# Side-chain changes in an antibody Fv modelled against a ferredoxin family protein

The starting design was an antibody Fv, modelled against helices and adjoining loops of a ferredoxin family protein. All structures and binding outcomes here are computational predictions, not assay results.

Target sequence: MKIYINEEFCSGCGICIEFCPKKILIPSSSLSKKGVFPPMVNKIEECTECKICELYCSDFAIAVEGDNHE

Starting design: VH: EVQLVESGGGLVKPGGSLRLSCAASGFTFSNNLMNWVRQAPGKGLEWVGRILGRGKSAPTDYAAPVKGRFTISRDDSKNTLYLQMNSLKSEDTAVYYCTTNIWNYRTGGTPYYWGQGTLVTVSS VL: QSVLTQPPSVSGAPGQRVTISCTGSSSNIGAGWNVYWYQQLPGTAPKLIIYGDDYRRSGVPDRFSASKSGPSASLAITGLQAEDEADYYCQSYEFDGILLTVFGTGTKVTVL

The predicted pose of the binder on its target:
């Protein structure tokens, strides 16, 4: 399971952090080039691949890739 | 200081239409998801719908009772949220609130801010 | 769509402790989403008092606290004061093709 975050696209709204039921995403500790705190991944092993974070990101800055790749 | 001010409420007959506005200030409006929540007189809070940040084509979600009749839109140049209400029913009588949740990096949470509300009465 | 169940009313004398339950399910609070608490004084808009399960909003007295366990949450008010007489609502989320915002049924707190 991987979650990809493009900090250059992220506007720092925090919606992906708020809407993650397993709290996989947490705020970064430092500012991005855009002057915001993007999400970073925590506890990836608890991710259920629900893709709610991807669905609700208006910036298209986050993508979820499952382990099912062959 | 975050401020949300609703307007446009009033009396309307069943089957009629009404457009509500919510003027926002004190935060970056274009980044933020906005909600409409309503409260019928003497009743509890009911979520109406939301609109995501960014652009005129921002995605929207609606509660089942209003889907197909209500439309949420936003004008980021005016910092204004709208609720277009069509085919109004007596069940739509309520105070309508706009709300936003603004991420607070210091606490890691997302506190909600509310306007004062505007009353819509649907009655013959 | 699910609702979060709260007792219709609770009461206490000044200085006492009251608790308000907020019972959800595995589809909402039990799935892990944050719980919010609102105070609504008569004739006013709701005011956020607790967010992120247990964080007090700035300016809210520390006699307000909240907790979450499984599909349920609880708000506690200690040192009950006359000004605490209000309606209280919990709030969380539930996913059903879209992310729904779900509110509790509301609890009236009466100070005796």

Numbering is sequential along each chain. H: and L: mark the heavy and light chains, and unprefixed residues belong to the target.

Initially, H:Thr110, L:Asn34, L:Tyr36 and L:Tyr93 hydrogen-bonded to Glu18. H:Leu33, L:Trp33 and L:Leu99 packed around Phe19. CDR-H2 lay against Tyr56 and Ser58, CDR-H3 reached Phe37, and CDR-L1 met Lys23. Each design was compared with the reference, the best design up to that point.

## 1. H:R106E

H:Arg106, in CDR-H3, had no stable target contact. In the computational screen, H:R106E was predicted to strengthen binding, and this design became the reference. The glutamate also made no stable contact, and L:Tyr93 lost its hydrogen bond to Glu18, so the contacts did not explain the gain.

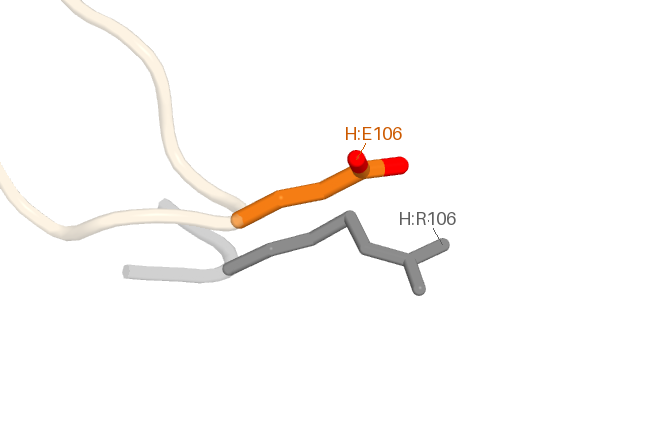
H:R106E, with no target residue close enough to draw; close-ups show old side chains in gray, new ones in orange and target residues in blue. Here and below, any dashes link polar atoms that lie close in one sampled model; only those that persist from model to model count as bonds in the text.

## 2. L:L99F

L:Leu99, in CDR-L3, packed against Phe19 and Tyr56 and made a backbone hydrogen bond to Tyr56. Following L:L99F, the Fv was predicted to bind more weakly, and leucine was retained. Phenylalanine kept these contacts and added Ile52, but its rigid ring may have fitted poorly between the target's aromatics.

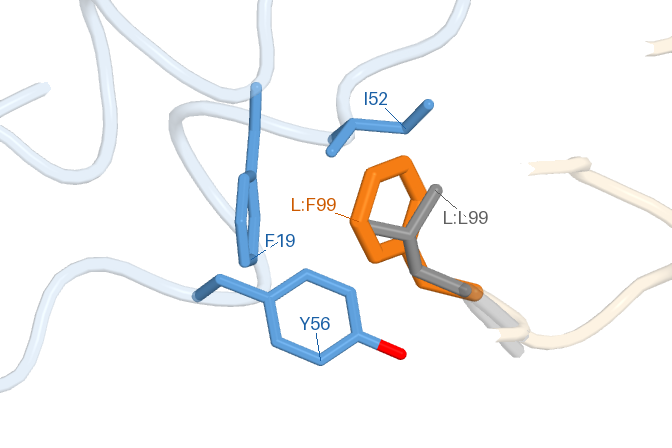
L:L99F with Phe19, Ile52 and Tyr56.

## 3. L:G32R

L:Gly32, in CDR-L1, hydrogen-bonded to Lys23 through its backbone. When L:G32R was applied, predicted binding fell sharply, and the change was discarded. The complex could not be modelled with confidence, so any explanation is tentative. Arginine may have brought unwelcome positive charge near Lys23, or disturbed a loop shape that required glycine.

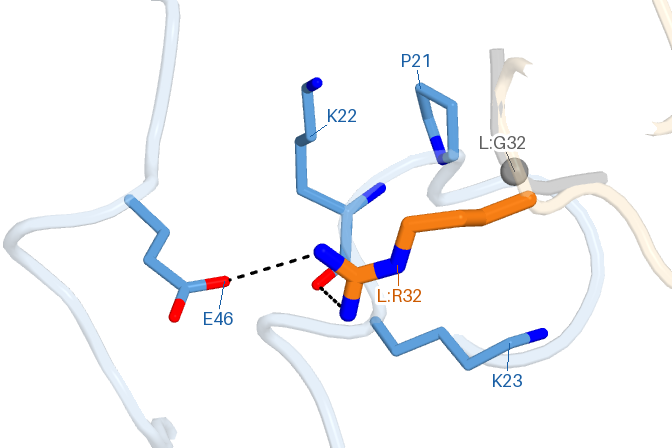
L:G32R with Pro21, Lys22, Lys23 and Glu46.

## 4. L:Y36N

L:Tyr36, in CDR-L1, hydrogen-bonded to Glu18. L:Y36N likely left complex formation about the same, and the reference stood. Asparagine preserved the bond, suggesting that a donor mattered more than a ring. Elsewhere, L:Tyr93 regained Glu18, L:Asp53 formed a salt bridge with Lys23 and H:Asn101 reached Ile15, while H:Trp103 lost Ile17.

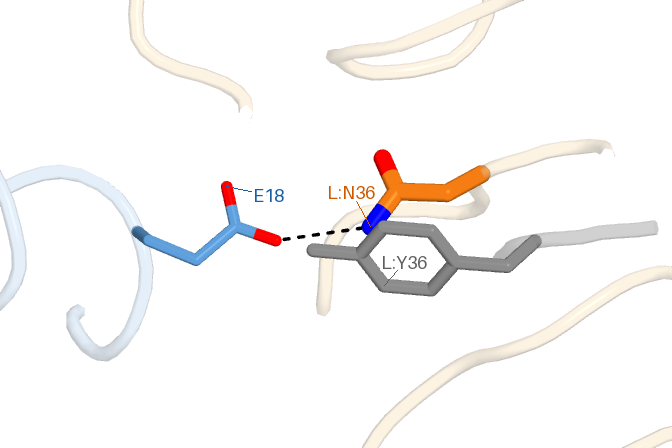
L:Y36N with Glu18.

## 5. H:T110P

H:Thr110, in CDR-H3, also hydrogen-bonded to Glu18. Placed in the reference, H:T110P shifted predicted binding unfavorably and was dropped. Proline only grazed Glu18. It cannot donate a hydrogen bond and restricts the backbone, costs that apparently outweighed a new salt bridge between L:Asp53 and Lys23.

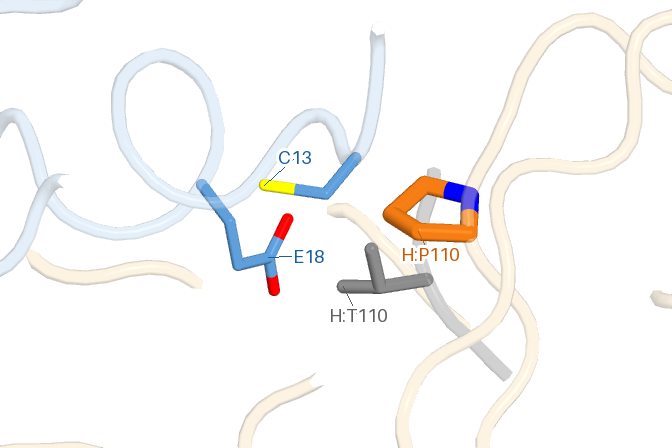
H:T110P with Cys13 and Glu18.

## 6. H:G53L

H:Gly53, in CDR-H2, made a backbone hydrogen bond to Ser58. Once H:G53L was made, the modelled interaction strengthened, giving a new reference. Leucine packed against Cys13, Ile15 and Ser58, probably covering nonpolar surface that glycine had left open. H:Asn31 gained contact with Cys13 and a hydrogen bond to the Ser11 backbone. H:Arg54 exchanged packing on Ser58 and Phe60 for a salt bridge with Asp59.

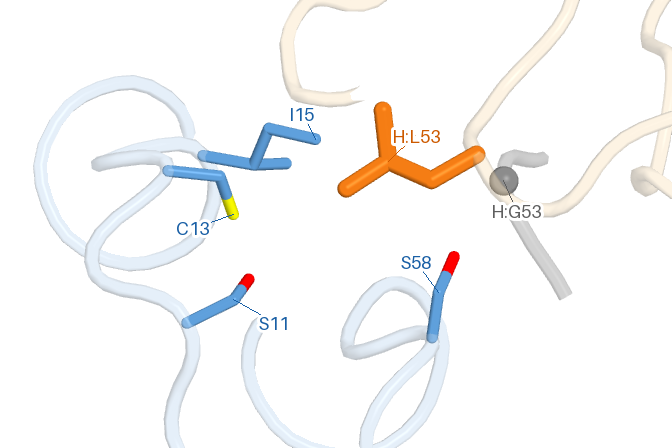
H:G53L with Ser11, Cys13, Ile15 and Ser58.

## 7. H:L52A + H:R54K

In CDR-H2, H:Leu52 lay against Tyr56 and H:Arg54 paired with Asp59. The screen predicted that H:L52A + H:R54K would weaken binding, and neither change was kept. Both new residues merely brushed Ser58. Alanine was presumably too short to reach Tyr56, and lysine lost the salt bridge despite its charge. Either loss could have been responsible.

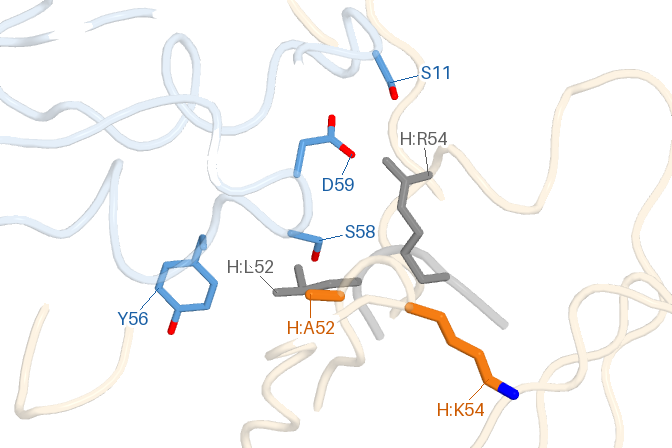
H:L52A + H:R54K with Ser11, Tyr56, Ser58 and Asp59.

## 8. L:Y93N + L:L99W

In CDR-L3, L:Tyr93 hydrogen-bonded to Glu18 and packed on Glu18 and Phe19, while L:Leu99 touched Phe19 and Tyr56. Following L:Y93N + L:L99W, predicted binding was much weaker, and both were discarded. Asparagine touched only Phe19, whereas tryptophan kept leucine's contacts. H:Leu33 lost its packing on Phe19, and L:Trp33 its hydrogen bond to that residue's backbone. Crowding around Phe19 may have compounded the loss at Glu18.

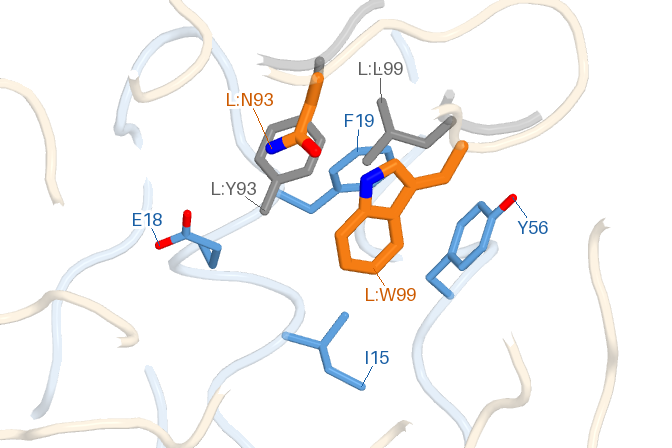
L:Y93N + L:L99W with Ile15, Glu18, Phe19 and Tyr56.

## 9. H:W103F + H:Y112H

In CDR-H3, H:Trp103 covered Gly12, Cys13, Gly14, Ile17, Pro27 and Phe37, while H:Tyr112 had no persistent contact. When H:W103F + H:Y112H was applied, computed binding rose, and the pair entered the reference. Phenylalanine retained Gly14, Ile17 and Pro27. H:His112 and H:Asn101 now hydrogen-bonded to Glu18, in place of H:Thr110 and L:Asn34. These donors may have suited the carboxylate better, although neither change was tested alone.

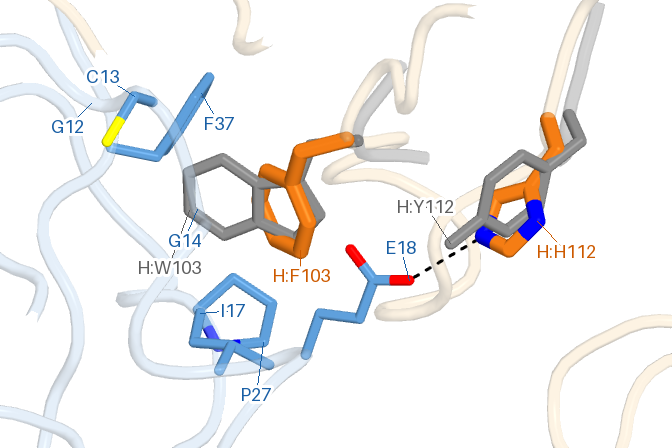
H:W103F + H:Y112H with Gly12, Cys13, Gly14, Ile17, Glu18, Pro27 and Phe37.

## 10. H:L52F + H:H112F

H:Leu52 packed on Tyr56, and H:His112 bonded to Glu18. H:L52F + H:H112F likely disfavored complex formation and was not adopted. H:Phe52 added Ile15 and Phe19, but H:Leu53 lost its packing on Ser58. H:Phe112, lacking a side-chain donor, made no lasting contact, and Glu18 reverted from H:Asn101 to H:Thr110 and L:Asn34. This was consistent with a useful histidine, but crowding in CDR-H2 could also have contributed.

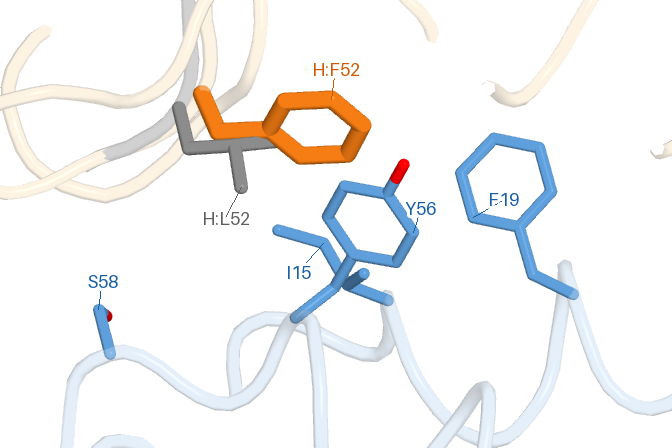
H:L52F with Ile15, Phe19, Tyr56 and Ser58.

## 11. L:L99M

L:Leu99 contacted Phe19 and Tyr56. Introduced into the reference, L:L99M left predicted binding roughly where it was, so leucine stayed. Methionine kept those contacts and added Ile52, while H:Phe103 gained Cys13. A flexible chain seemed easier to accommodate here than a ring.

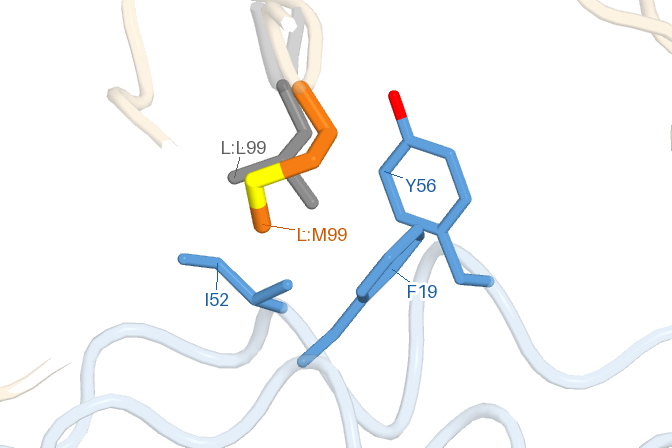
L:L99M with Phe19, Ile52 and Tyr56.

## 12. H:L52F + H:F103V

H:Leu52 rested on Tyr56, and H:Phe103 on Gly14, Ile17 and Pro27. Once H:L52F + H:F103V was made, the modelled interaction weakened, and the reference stood. Valine reached only Gly14, though H:Tyr105 gained Pro27 and a hydrogen bond to the Gly12 backbone. H:Phe52 again added Ile15 and Phe19, while H:Leu53 lost its Ser58 packing and L:Leu99 its bond to Tyr56. Too little bulk at H:103, or too much at H:52, could explain the decline.

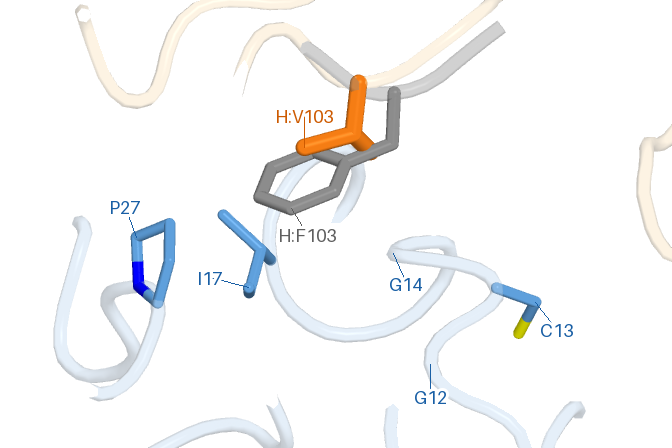
H:F103V with Gly12, Cys13, Gly14, Ile17 and Pro27.

## 13. L:W33F

L:Trp33, in CDR-L1, packed on Phe19, Pro21 and Ile52 and hydrogen-bonded to the Phe19 backbone. The screen predicted little effect on binding from L:W33F, which was not carried forward. Phenylalanine kept only Pro21 and Ile52. A new hydrogen bond from L:Asn34 to the Glu18 backbone may have compensated.

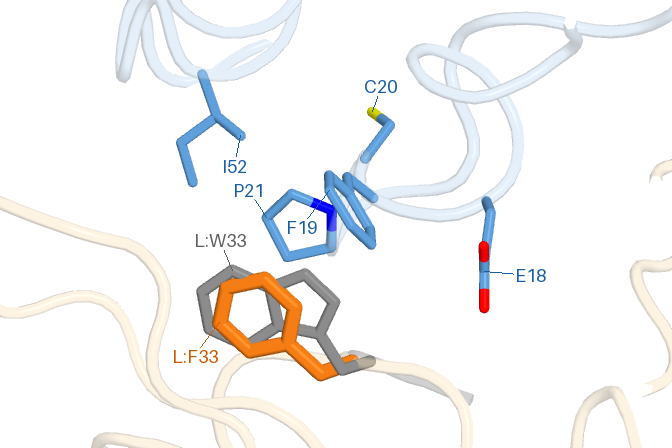
L:W33F with Glu18, Phe19, Cys20, Pro21 and Ile52.

## 14. H:L52M

H:Leu52 packed against Tyr56. Following H:L52M, the Fv was expected to bind about as strongly as before, and leucine remained. Methionine held Tyr56 and added Ile15, while H:Arg50 gained Phe19 and H:Asn31 lost Cys13. Either aliphatic side chain appeared adequate.

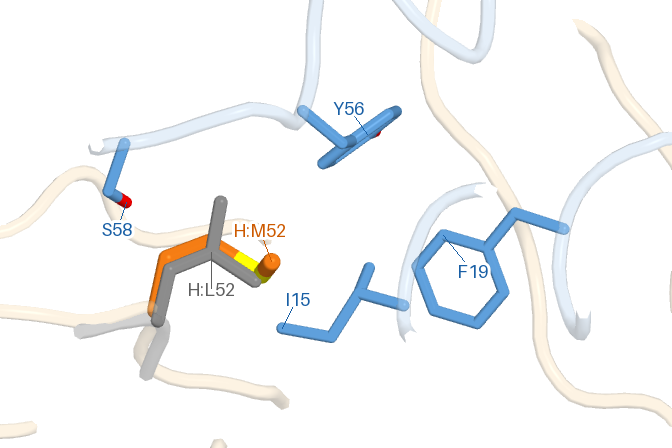
H:L52M with Ile15, Phe19, Tyr56 and Ser58.

## 15. H:R50K + L:Y93V

H:Arg50, in CDR-H2, lightly touched Phe19 and Tyr56, while L:Tyr93 bonded to Glu18 and packed on Glu18 and Phe19. When H:R50K + L:Y93V was applied, predicted binding fell, and both were dropped. Lysine grazed only Tyr56, valine kept only Phe19, and framework H:Asp61 lost its packing on Tyr56. L:Asn34 gained the Glu18 backbone and L:Leu99 gained Ile52. As in design 8, losing the tyrosine's hold on Glu18 was a plausible cause, though it was not isolated.

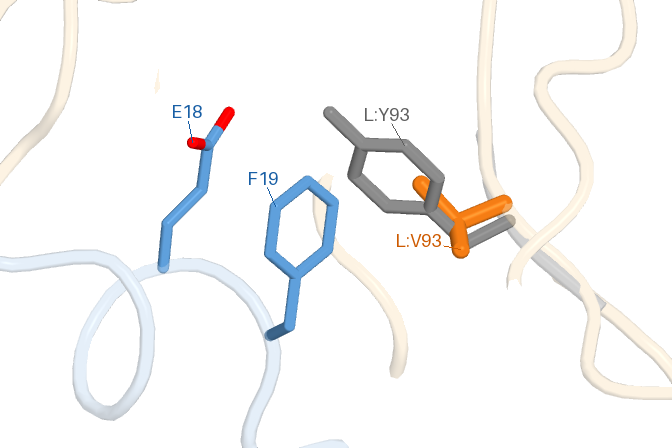
L:Y93V with Glu18 and Phe19.

## 16. L:L99I

L:Leu99 sat against Phe19 and Tyr56. L:L99I likely left complex formation essentially unaffected and was not adopted. Isoleucine preserved the packing and backbone bond and added Ile52. As with methionine, reaching Ile52 brought no evident benefit.

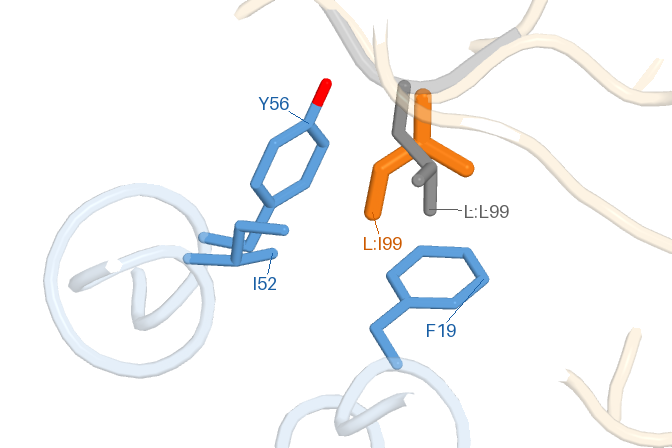
L:L99I with Phe19, Ile52 and Tyr56.

## 17. H:Y105K

H:Tyr105, in CDR-H3, packed on Phe37. Placed in the reference, H:Y105K left computed binding about level, and tyrosine was kept. Lysine lay against Phe37 and Pro27, its methylene groups probably substituting for the ring.

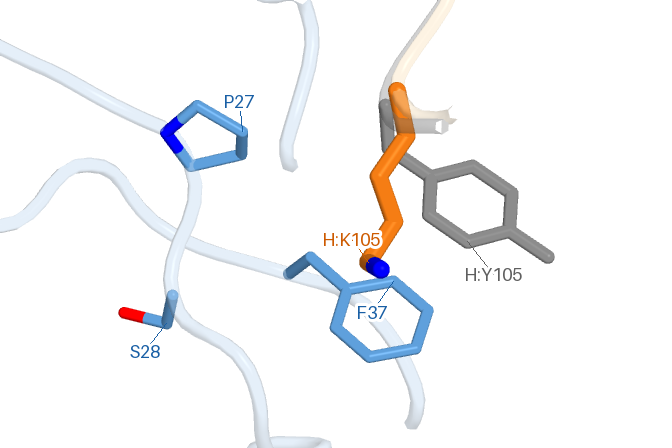
H:Y105K with Pro27, Ser28 and Phe37.

## 18. H:Y105H

H:Tyr105 again had Phe37 as its partner. Once H:Y105H was made, the predicted interaction was largely preserved, and the reference stood. Histidine kept Phe37, while H:Phe103 gained Cys13 and L:Trp33 lost its packing on Phe19. This position appeared tolerant of varied chemistry.

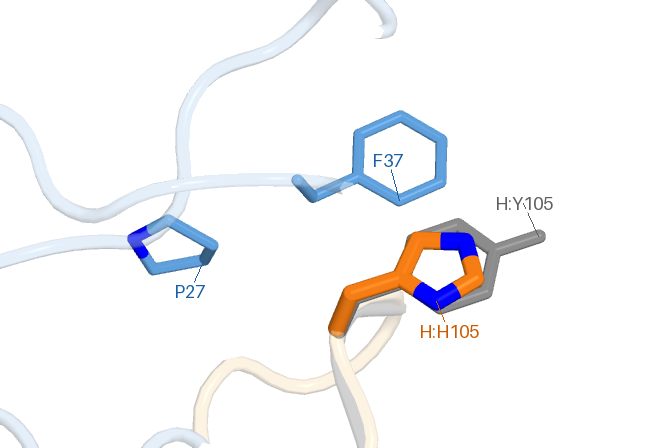
H:Y105H with Pro27 and Phe37.

## Final design and target preferences

Design 9 was the best overall, carrying H:R106E + H:G53L + H:W103F + H:Y112H. It was predicted to bind far better than the starting design, with a confidently modelled interface.

Final design: VH: EVQLVESGGGLVKPGGSLRLSCAASGFTFSNNLMNWVRQAPGKGLEWVGRILLRGKSAPTDYAAPVKGRFTISRDDSKNTLYLQMNSLKSEDTAVYYCTTNIFNYETGGTPHYWGQGTLVTVSS VL: QSVLTQPPSVSGAPGQRVTISCTGSSSNIGAGWNVYWYQQLPGTAPKLIIYGDDYRRSGVPDRFSASKSGPSASLAITGLQAEDEADYYCQSYEFDGILLTVFGTGTKVTVL

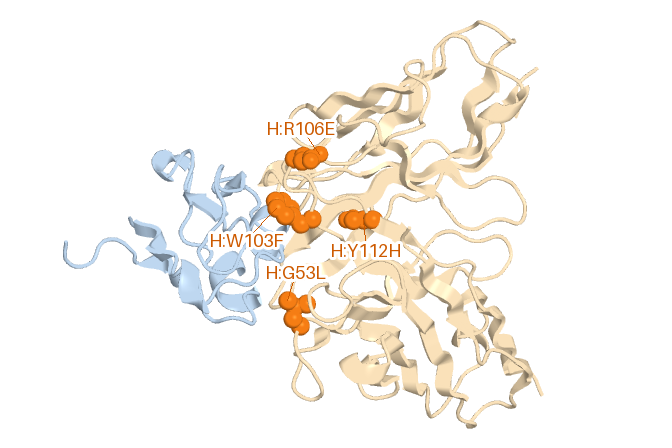
The final complex, with the target in pale blue, the binder in pale orange and side chains that differ from the start as orange spheres.

The predictions favored hydrogen-bond donors around Glu18, supplied by H:Asn101, H:His112, L:Tyr36 and L:Tyr93. They also favored medium-sized aliphatic side chains on the adjacent nonpolar surface: leucine at H:53 against Cys13 and Ile15, leucine or methionine at H:52 against Tyr56, and leucine, isoleucine or methionine at L:99 against Phe19 and Tyr56. The preferred design had aromatic rings at H:103, over Gly14, Ile17 and Pro27, and at L:33, over Pro21 and Ile52. Salt bridges joined H:Arg54 to Asp59 and L:Asp53 to Lys23. Glutamate was favored over arginine at H:106 for reasons the contacts did not reveal, and H:105 was permissive.

The predictions argued against arginine in place of L:Gly32, proline at H:110 and aromatic bulk at L:99. On evidence from paired changes only, they also disfavored alanine or phenylalanine at H:52, lysine at H:50 or H:54, valine at H:103, phenylalanine at H:112 and smaller residues at L:93. Added contacts alone did not reliably improve predicted binding.